# Designing a nanobody against an Amycolatopsis nitroreductase family deazaflavin-dependent oxidoreductase

Target sequence: MDVRAMNAEMTAKLIDAPAEPPPEGGYALRVVETRGRRTGEPRRVPLAVVARDGGQYLVSPVRDRDWVENLLATPECALLSDGRREECRADPAGGGEAAGVVAAYLAAMSVPWAIRAFPVPQDATPAQILEHLPGMAVFRLSTVDTR

Starting nanobody (both chains are numbered sequentially): QVQLVESGGGLVQAGGSLRLSCAASGRPVSSFDMGWFRQAQGKEREFVATIVGSDGRTYYTNSVKGRFTISRDDATNTVYLQMNSLKPEDTAIYYCAAWKAPPDVEVTGPGVKMYWGQGTQVTVSS

Modelled complex:
């Protein structure tokens, strides 16, 4: 299965779907729009937004994904759903905060190939997750205040 | 191509046990990620358990952890789901599934090609 075709199909489904907020300790699917690191053009990818301790986060099981590199270069991004656009900034998270987000993701994620991609067991301890964080990526999302 | 046939469903009282079997033909089960999904009446099909083809790691949905065990027998080309401490909310049609996990993919929806069995009914009475 072509990865780009799968992402494009899921993107099309999510952009018009109702936007349910992620429950605390759970996730909701959103289309995330980033700027291409090399081209500056918009890039869209369907991702889980994890809610934890009043924050919202993006998680990658591996650091070398295109959307991760795009956000590291240009942290301004948008969440798309229900025909709406929410302007955001994605800042890297680390340490105990990031380990907790990964643990919440693994506990809540119901898509087996998403769980499988992580280099830790589903029931990994915070210490095991911390050990593997350099190979992963976690971003904290914040709303851009445009008054 | 792979064909999957489930068996072992039935009626059981709460607290009881059942073992589901998924006999595969056409391709080795170890060449796929394999799993169990279930669908209760009026609900969407949901993930239950998976076993990774390449290394045998297992994953479970939260509601079945500690009660259900997925396993694989490569010699008989069969995947099993041992279900213990069954509850009425476990009542569903259980489906065996096989898929190739796509590399380097953030796919959270139905884009992965799935091979499905016909399903086997599990009914847990109170």
């Amino acid at each position: 299965m072509d990865v780009r075709a799968m992402n494009a199909e899921m993107t099309a489904k999510l952009i018009d779907a109702p936007a349910e907020p992620p429950p605390e300790g759970g996730y909701a699917l959103r289309v995330v729009e980033t700027r291409g690191r090399r081209t500056g053009e918009p890039r869209r990818v369907p991702l889980a937004v994890v809610a934890r301790d009043g924050g919202q986060y993006l998680v990658s099981p591996v650091r070398d994904r295109d959307w991760v590199e795009n956000l590291l270069a240009t942290p301004e991004c948008a969440l798309l759903s229900d025909g709406r656009r929410e302007e955001c900034r994605a800042d890297p998270a680390g340490g105990g905060e990031a380990a907790g987000v990964v643990a919440a993701y693994l506990a809540a994620m119901s898509v087996p190939w998403a769980i499988r991609a992580f280099p830790v067991p589903q029931d990994a301890t915070p210490a095991q997750i911390l050990e593997h964080l350099p190979g992963m990526a976690v971003f904290r999302l914040s709303t851009v205040d445009t008054r | 191509q792979v064909q999957l046939v489930e068996s072992g469903g039935g009626l059981v009282q709460a607290g009881g046990s059942l073992r589901l079997s998924c006999a595969a033909s056409g391709r080795p089960v170890s060449s796929f990620d394999m799993g169990w999904f279930r669908q209760a009446q009026g609900k969407e099909r949901e993930f239950v358990a998976t076993i990774v083809g390449s290394d045998g790691r297992t994953y479970y949905t939260n509601s079945v952890k500690g009660r259900f065990t997925i396993s694989r027998d490569d010699a008989t080309n069969t995947v099993y789901l041992q279900m213990n401490s069954l509850k009425p909310e476990d009542t569903a049609i259980y489906y065996c599934a096989a898929w190739k996990a796509p590399p380097d993919v953030e796919v959270t929806g139905p884009g992965v090609k799935m091979y499905w069995g016909q399903g086997t009914q599990v009914t847990v009475s109170s």

All structures and effects on binding described here are computed, not measured.

## Step 1

Q: How does P103→H + T108→L alter predicted recognition of the target?

A: Recognition is predicted to improve. In CDR3, T108 packs only against target L29, whereas leucine also reaches L47, A48 and M109, plausibly burying more nonpolar surface. Position 103 grazes target V3 either way, and binder D104 loses its salt bridge to target R65. Both mutations carry forward.

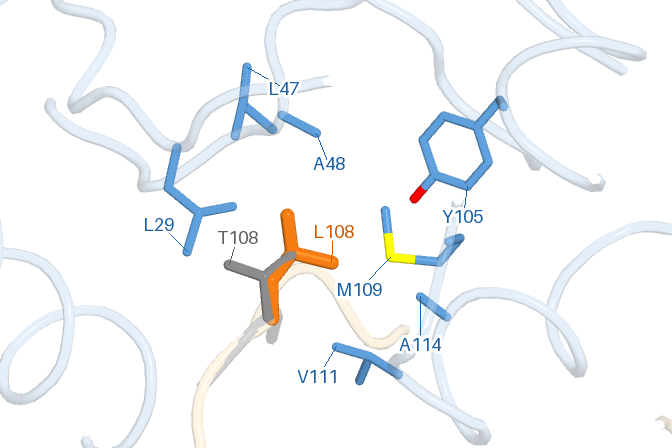
T108→L near target L29, L47, A48 and M109, with the old side chain gray, the new one orange and target residues blue. In every panel, a dashed line is a polar contact in that particular model; the description keeps to bonds found in a majority of the models.

## Step 2

Q: Following P28→S + G111→N, how does predicted binding compare with the parent sequence?

A: It is comparable. Position 28 in CDR1 has no stable target contact before or after. In CDR3, N111 turns a glancing contact into a hydrogen bond with target E9, but binder M114 loses its packing on target W113, perhaps offsetting the gain. Neither mutation is kept.

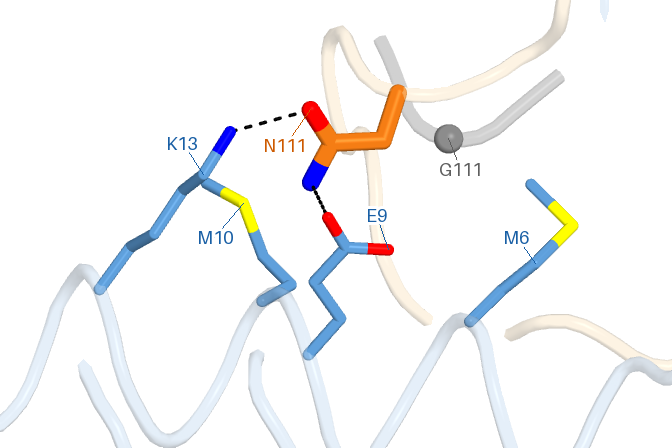
G111→N near target M6, E9, M10 and K13.

## Step 3

Q: Does D33→E + L108→A impair predicted binding?

A: Yes, severely. The binder has no reliable modelled placement. D33 in CDR1 forms a salt bridge with target R116, and the longer glutamate may misplace that charge. Alanine also removes most of the side chain that covers target L29, L47, A48 and M109. Either could contribute, and the parent sequence stays.

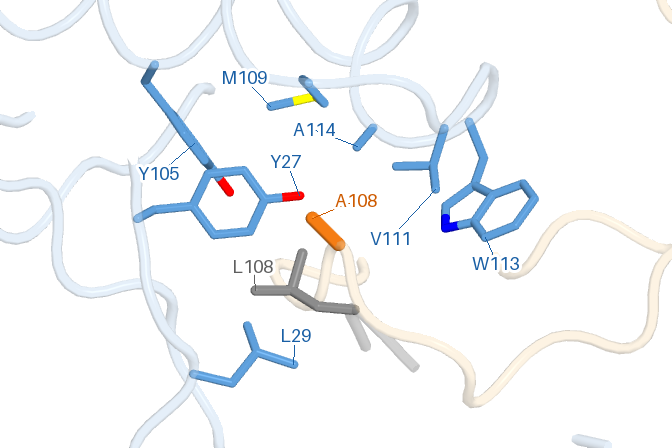
L108→A near target L29, M109 and V111.

## Step 4

Q: What does W99→I + L108→S do to modelled recognition?

A: It improves, and the binder shifts position. In CDR3, I99 keeps tryptophan's contact with target P112 but loses W113, while S108 leaves leucine's patch for target M10 and P46. Binder V107 moves from target M6 to L29, and binder R57 and E106 gain hydrogen bonds to target F118 and W113. The rearrangement may matter more than either side chain. Both mutations are kept.

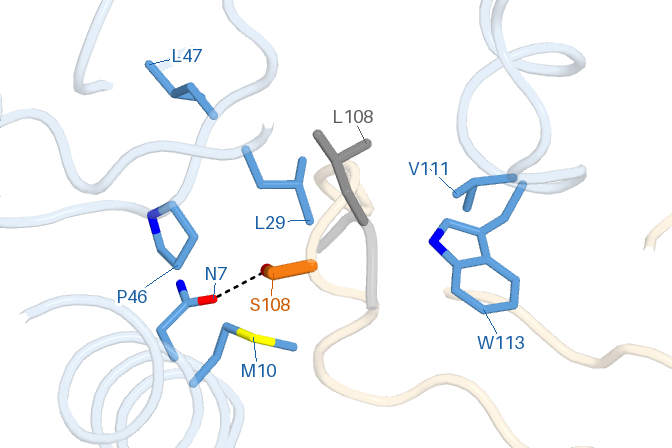
L108→S near target M10, L29, P46 and L47.

## Step 5

Q: With I99→Y + A101→V, how is the binder expected to compare with the parent sequence?

A: It is predicted to bind worse. Tyrosine only brushes target P112, where isoleucine packs. V101, also in CDR3, gains packing on target W113 and R116, but binder E106 and V107 lose their backbone hydrogen bonds to W113. Binder R57 also approaches the like-charged target R116. The loop probably sits less well, and the pair is dropped.

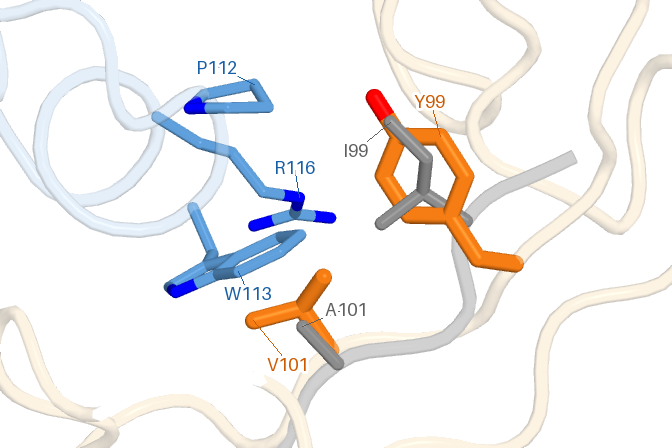
I99→Y + A101→V near target P112, W113 and R116.

## Step 6

Q: Is predicted binding impaired by R57→E + M114→Q?

A: Yes, greatly, and no dependable complex emerges. R57 in CDR2 hydrogen-bonds to the backbone of target R116 and F118, and glutamate cannot donate such bonds. M114 in CDR3 only skims target W113, so position 57 is the likelier cause, though it is not tested alone. Both mutations are discarded.

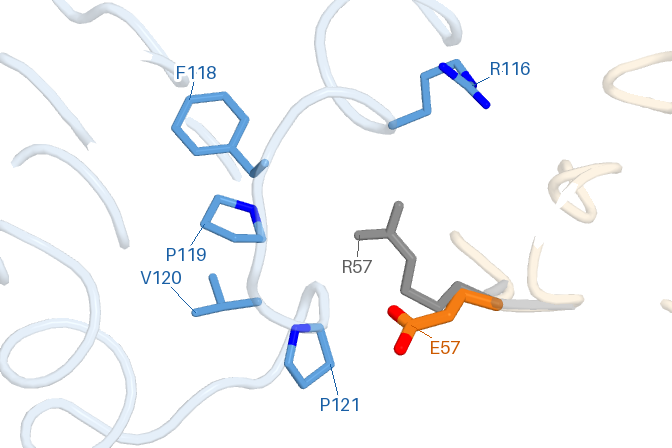
R57→E, overlaid on the parent's pose, near target R116, F118 and V120.

## Step 7

Q: How does V52→L + P110→A change predicted recognition?

A: It improves. In CDR2, the longer leucine packs against target R116, which valine scarcely reaches. In CDR3, A110 retains proline's contact with target M6 and adds V3, perhaps because the loop is freer to settle. Binder V105 also gains packing on target R116. Both mutations enter the parent sequence.

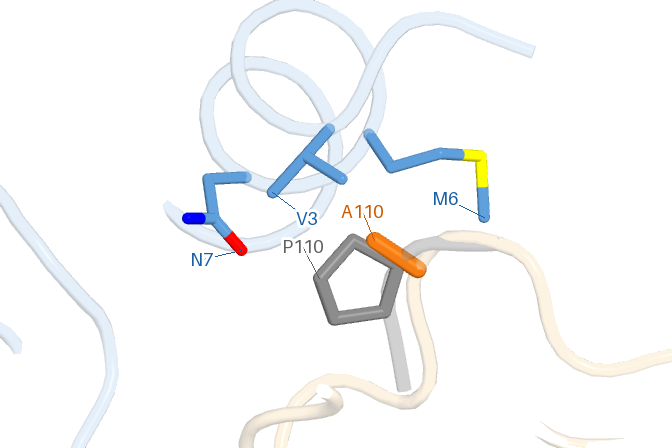
P110→A near target V3, M6 and N7.

## Step 8

Q: After R57→F + I99→Y, how does expected binding compare with the parent sequence?

A: It is far worse, with no trustworthy pose. Phenylalanine cannot supply arginine's hydrogen bonds to the backbone of target R116, F118 and V120. Tyrosine replaces the isoleucine resting on target P112, as in the unfavorable step 5, so both mutations are suspects. Neither is retained.

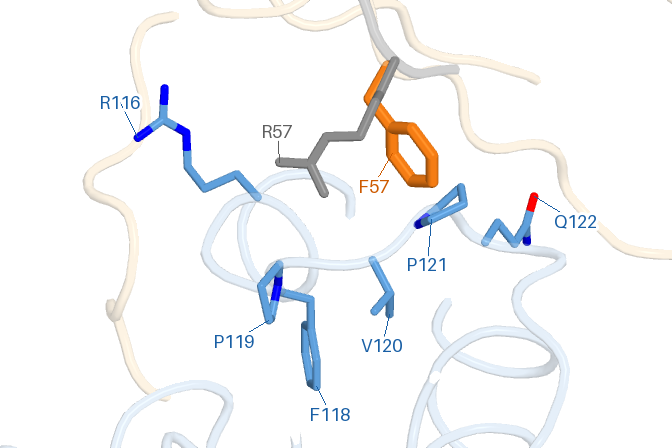
R57→F, overlaid on the parent's pose, near target R116, F118 and V120.

## Step 9

Q: Does D33→T + Y59→L weaken modelled binding?

A: Yes, drastically, leaving the binder's placement uncertain. Threonine lacks the charge to pair with target R116. Y59 in CDR2 packs on target I115 and Q122 and hydrogen-bonds to the V120 backbone, a bond leucine's side chain cannot make. Either polar loss might explain the result. The parent sequence stands.

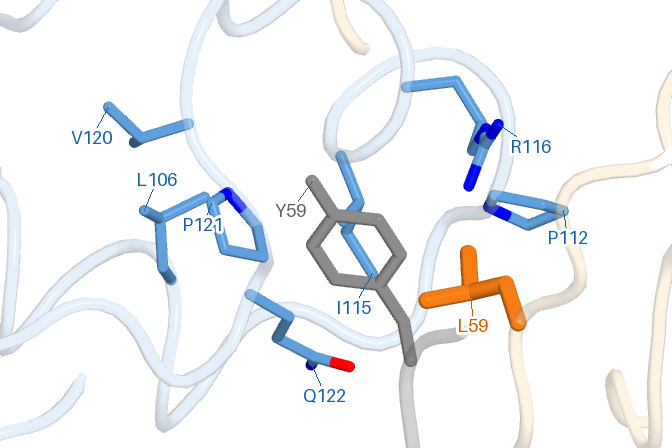
Y59→L near target I115, V120 and Q122.

## Step 10

Q: How does T50→F + V107→Y affect predicted recognition?

A: It worsens sharply. Position 50 in CDR2 packs on target P112 with either residue. Y107 gains target M10, Y27 and M109 but gives up valine's contacts with L47 and A114. Binder I99 loses target P112, and binder E106 loses its backbone bond to target W113, suggesting that the added rings displace their neighbors. The pair is rejected.

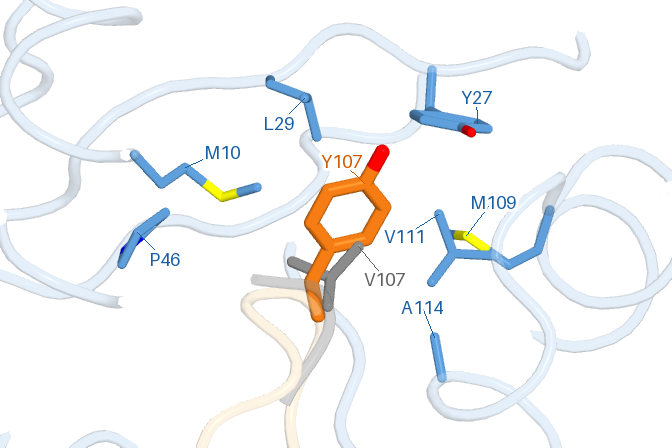
V107→Y near target M10, Y27, L29 and M109.

## Step 11

Q: Following V107→F + G109→A, how does the binder compare with the parent sequence?

A: It is predicted to bind worse. F107 trades target L47 for M109 and loses the backbone hydrogen bond to W113. Position 109 in CDR3 remains peripheral. Binder A101 gains a hydrogen bond to target R116, but binder S108 loses one to target N7. An aromatic at 107 may again distort the loop. Neither mutation stays.

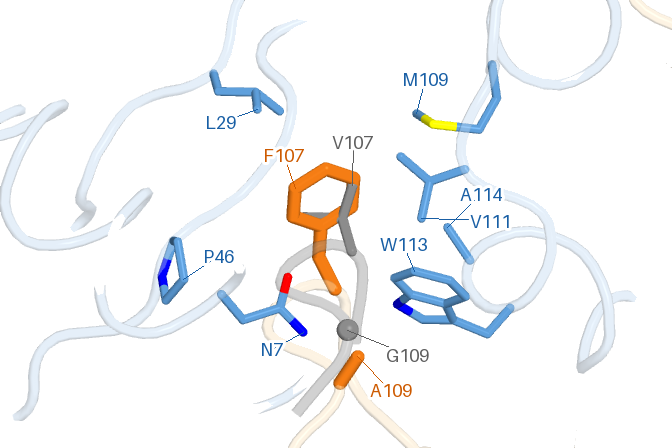
V107→F + G109→A near target N7, L29, M109 and W113.

## Step 12

Q: Does I99→W + A110→V impair expected binding?

A: No; predicted binding is left intact. Tryptophan packs on target P112 as isoleucine does, so size alone is unlikely to explain the results with tyrosine. V110 adds target N7 to its contacts with V3 and M6, while binder V105 loses target R116. With no clear gain, the parent sequence remains.

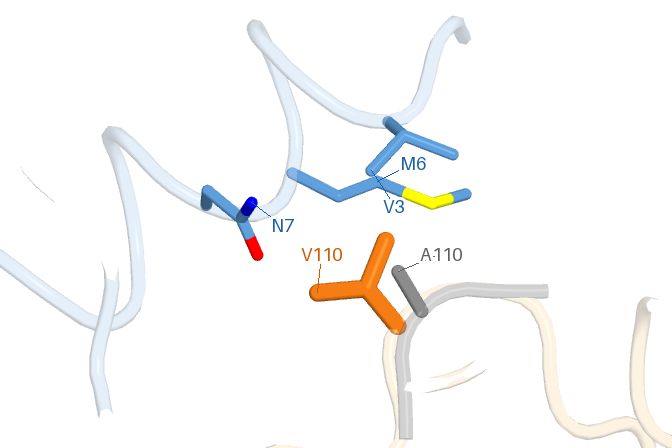
A110→V near target V3, M6 and N7.

## Step 13

Q: How does Y59→H + V105→A alter modelled recognition?

A: It improves. Histidine keeps tyrosine's packing on target I115 and Q122, adds L106, and exchanges the V120 hydrogen bond for bonds to Q122 and the M109 backbone. A smaller polar ring appears to suit this site. In CDR3, A105 gives up target R116, while binder P102 gains a backbone bond to it. Both mutations carry forward, with the credit unresolved.

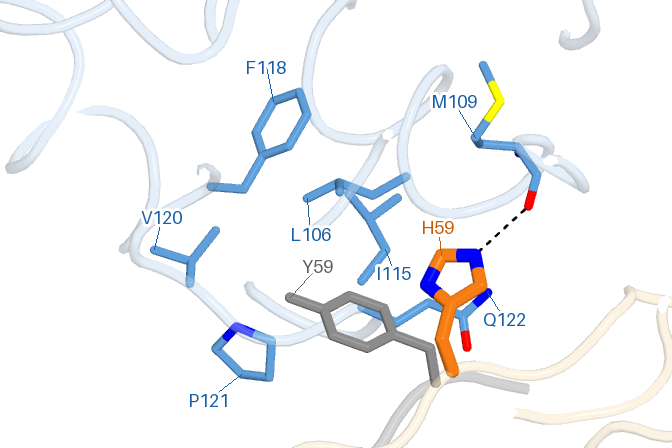
Y59→H near target L106, M109, I115 and Q122.

## Step 14

Q: With H103→D + S108→G, how does predicted binding compare with the parent sequence?

A: It is about the same. D103 replaces packing on target A117 with a salt bridge to R116. Glycine loses serine's hydrogen bond to target N7 and most contact with P46, and binder D104 and A105 lose backbone bonds to target R65. Gains and losses may cancel. Neither mutation is adopted.

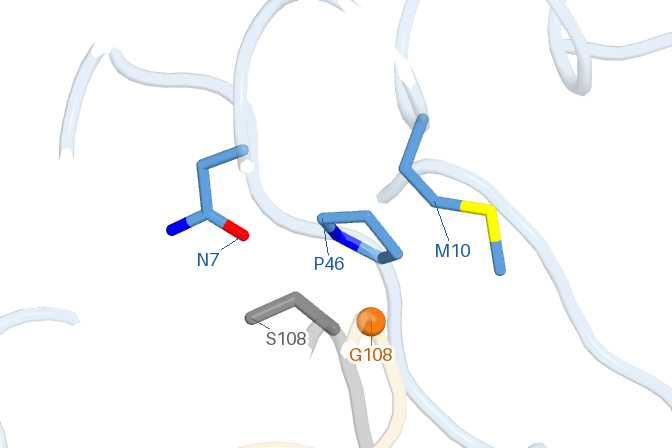
S108→G near target N7, M10 and P46.

## Step 15

Q: Does T58→V + V112→G harm predicted binding?

A: Yes, severely, and no credible pose is found. T58 in CDR2 only grazes target Q122, whereas V112 in CDR3 packs on target W113. Glycine removes that packing and may loosen the loop, making it the likelier cause. Both mutations are dropped.

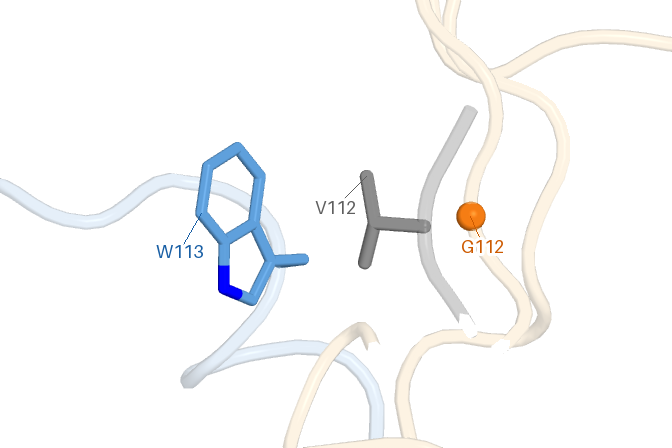
V112→G, overlaid on the parent's pose, near target W113.

## Step 16

Q: How does A101→Y + P102→Y change expected recognition?

A: It becomes much worse, without a reliable placement. A101 packs against target R116, and the backbone of P102 hydrogen-bonds to it. Two large rings may crowd this part of CDR3, and losing proline may change its shape. The parent sequence is retained.

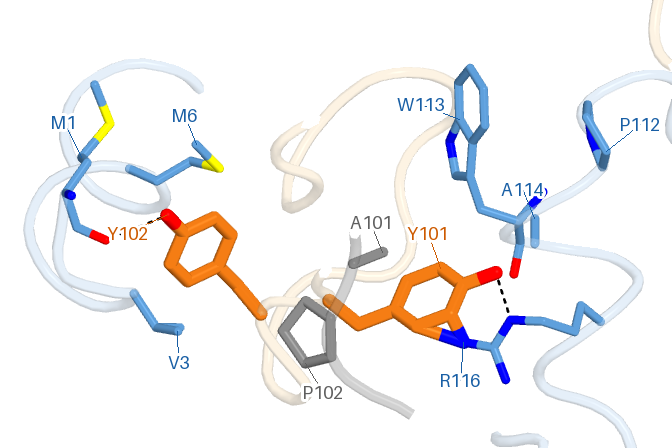
A101→Y + P102→Y near target M6, W113 and R116.

## What this target wants from a binder

The best design comes from step 13, has a confidently modelled interface and is predicted to bind far better than the start. It carries V52→L + Y59→H + W99→I + P103→H + V105→A + T108→S + P110→A.

Final sequence: QVQLVESGGGLVQAGGSLRLSCAASGRPVSSFDMGWFRQAQGKEREFVATILGSDGRTHYTNSVKGRFTISRDDATNTVYLQMNSLKPEDTAIYYCAAIKAPHDAEVSGAGVKMYWGQGTQVTVSS

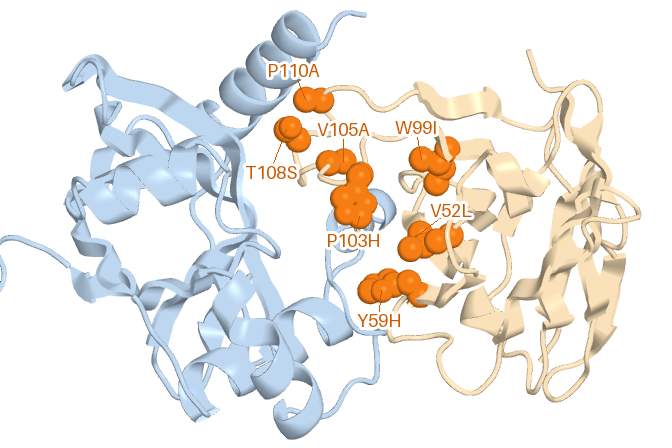
The final complex, with the target pale blue, the binder pale orange and side chains that differ from the start as orange spheres.

Because mutations come in pairs, single-position preferences are inferences. Along target I115 to Q122, the predictions favor binder D33 for its salt bridge to R116, R57 for hydrogen bonds to the target backbone, L52 for packing and a polar ring, preferably histidine, at 59.

Around target P112 and W113, they favor packing from binder framework F37 and F47, T50, isoleucine or tryptophan at 99, and V112. Binder E106, never varied, pairs with target R65 and hydrogen-bonds to W67 and W113. A compact valine at binder 107 suits target L29 and L47, while binder 103, 108 and 110 tolerate some variety.

The predictions argue against replacing binder D33 or R57, and against leucine at 59, tyrosine at 99, glycine at 112 and aromatics at 50, 101, 102 or 107. Extra packing seems a poor trade when it costs CDR3 its backbone hydrogen bonds to target W113.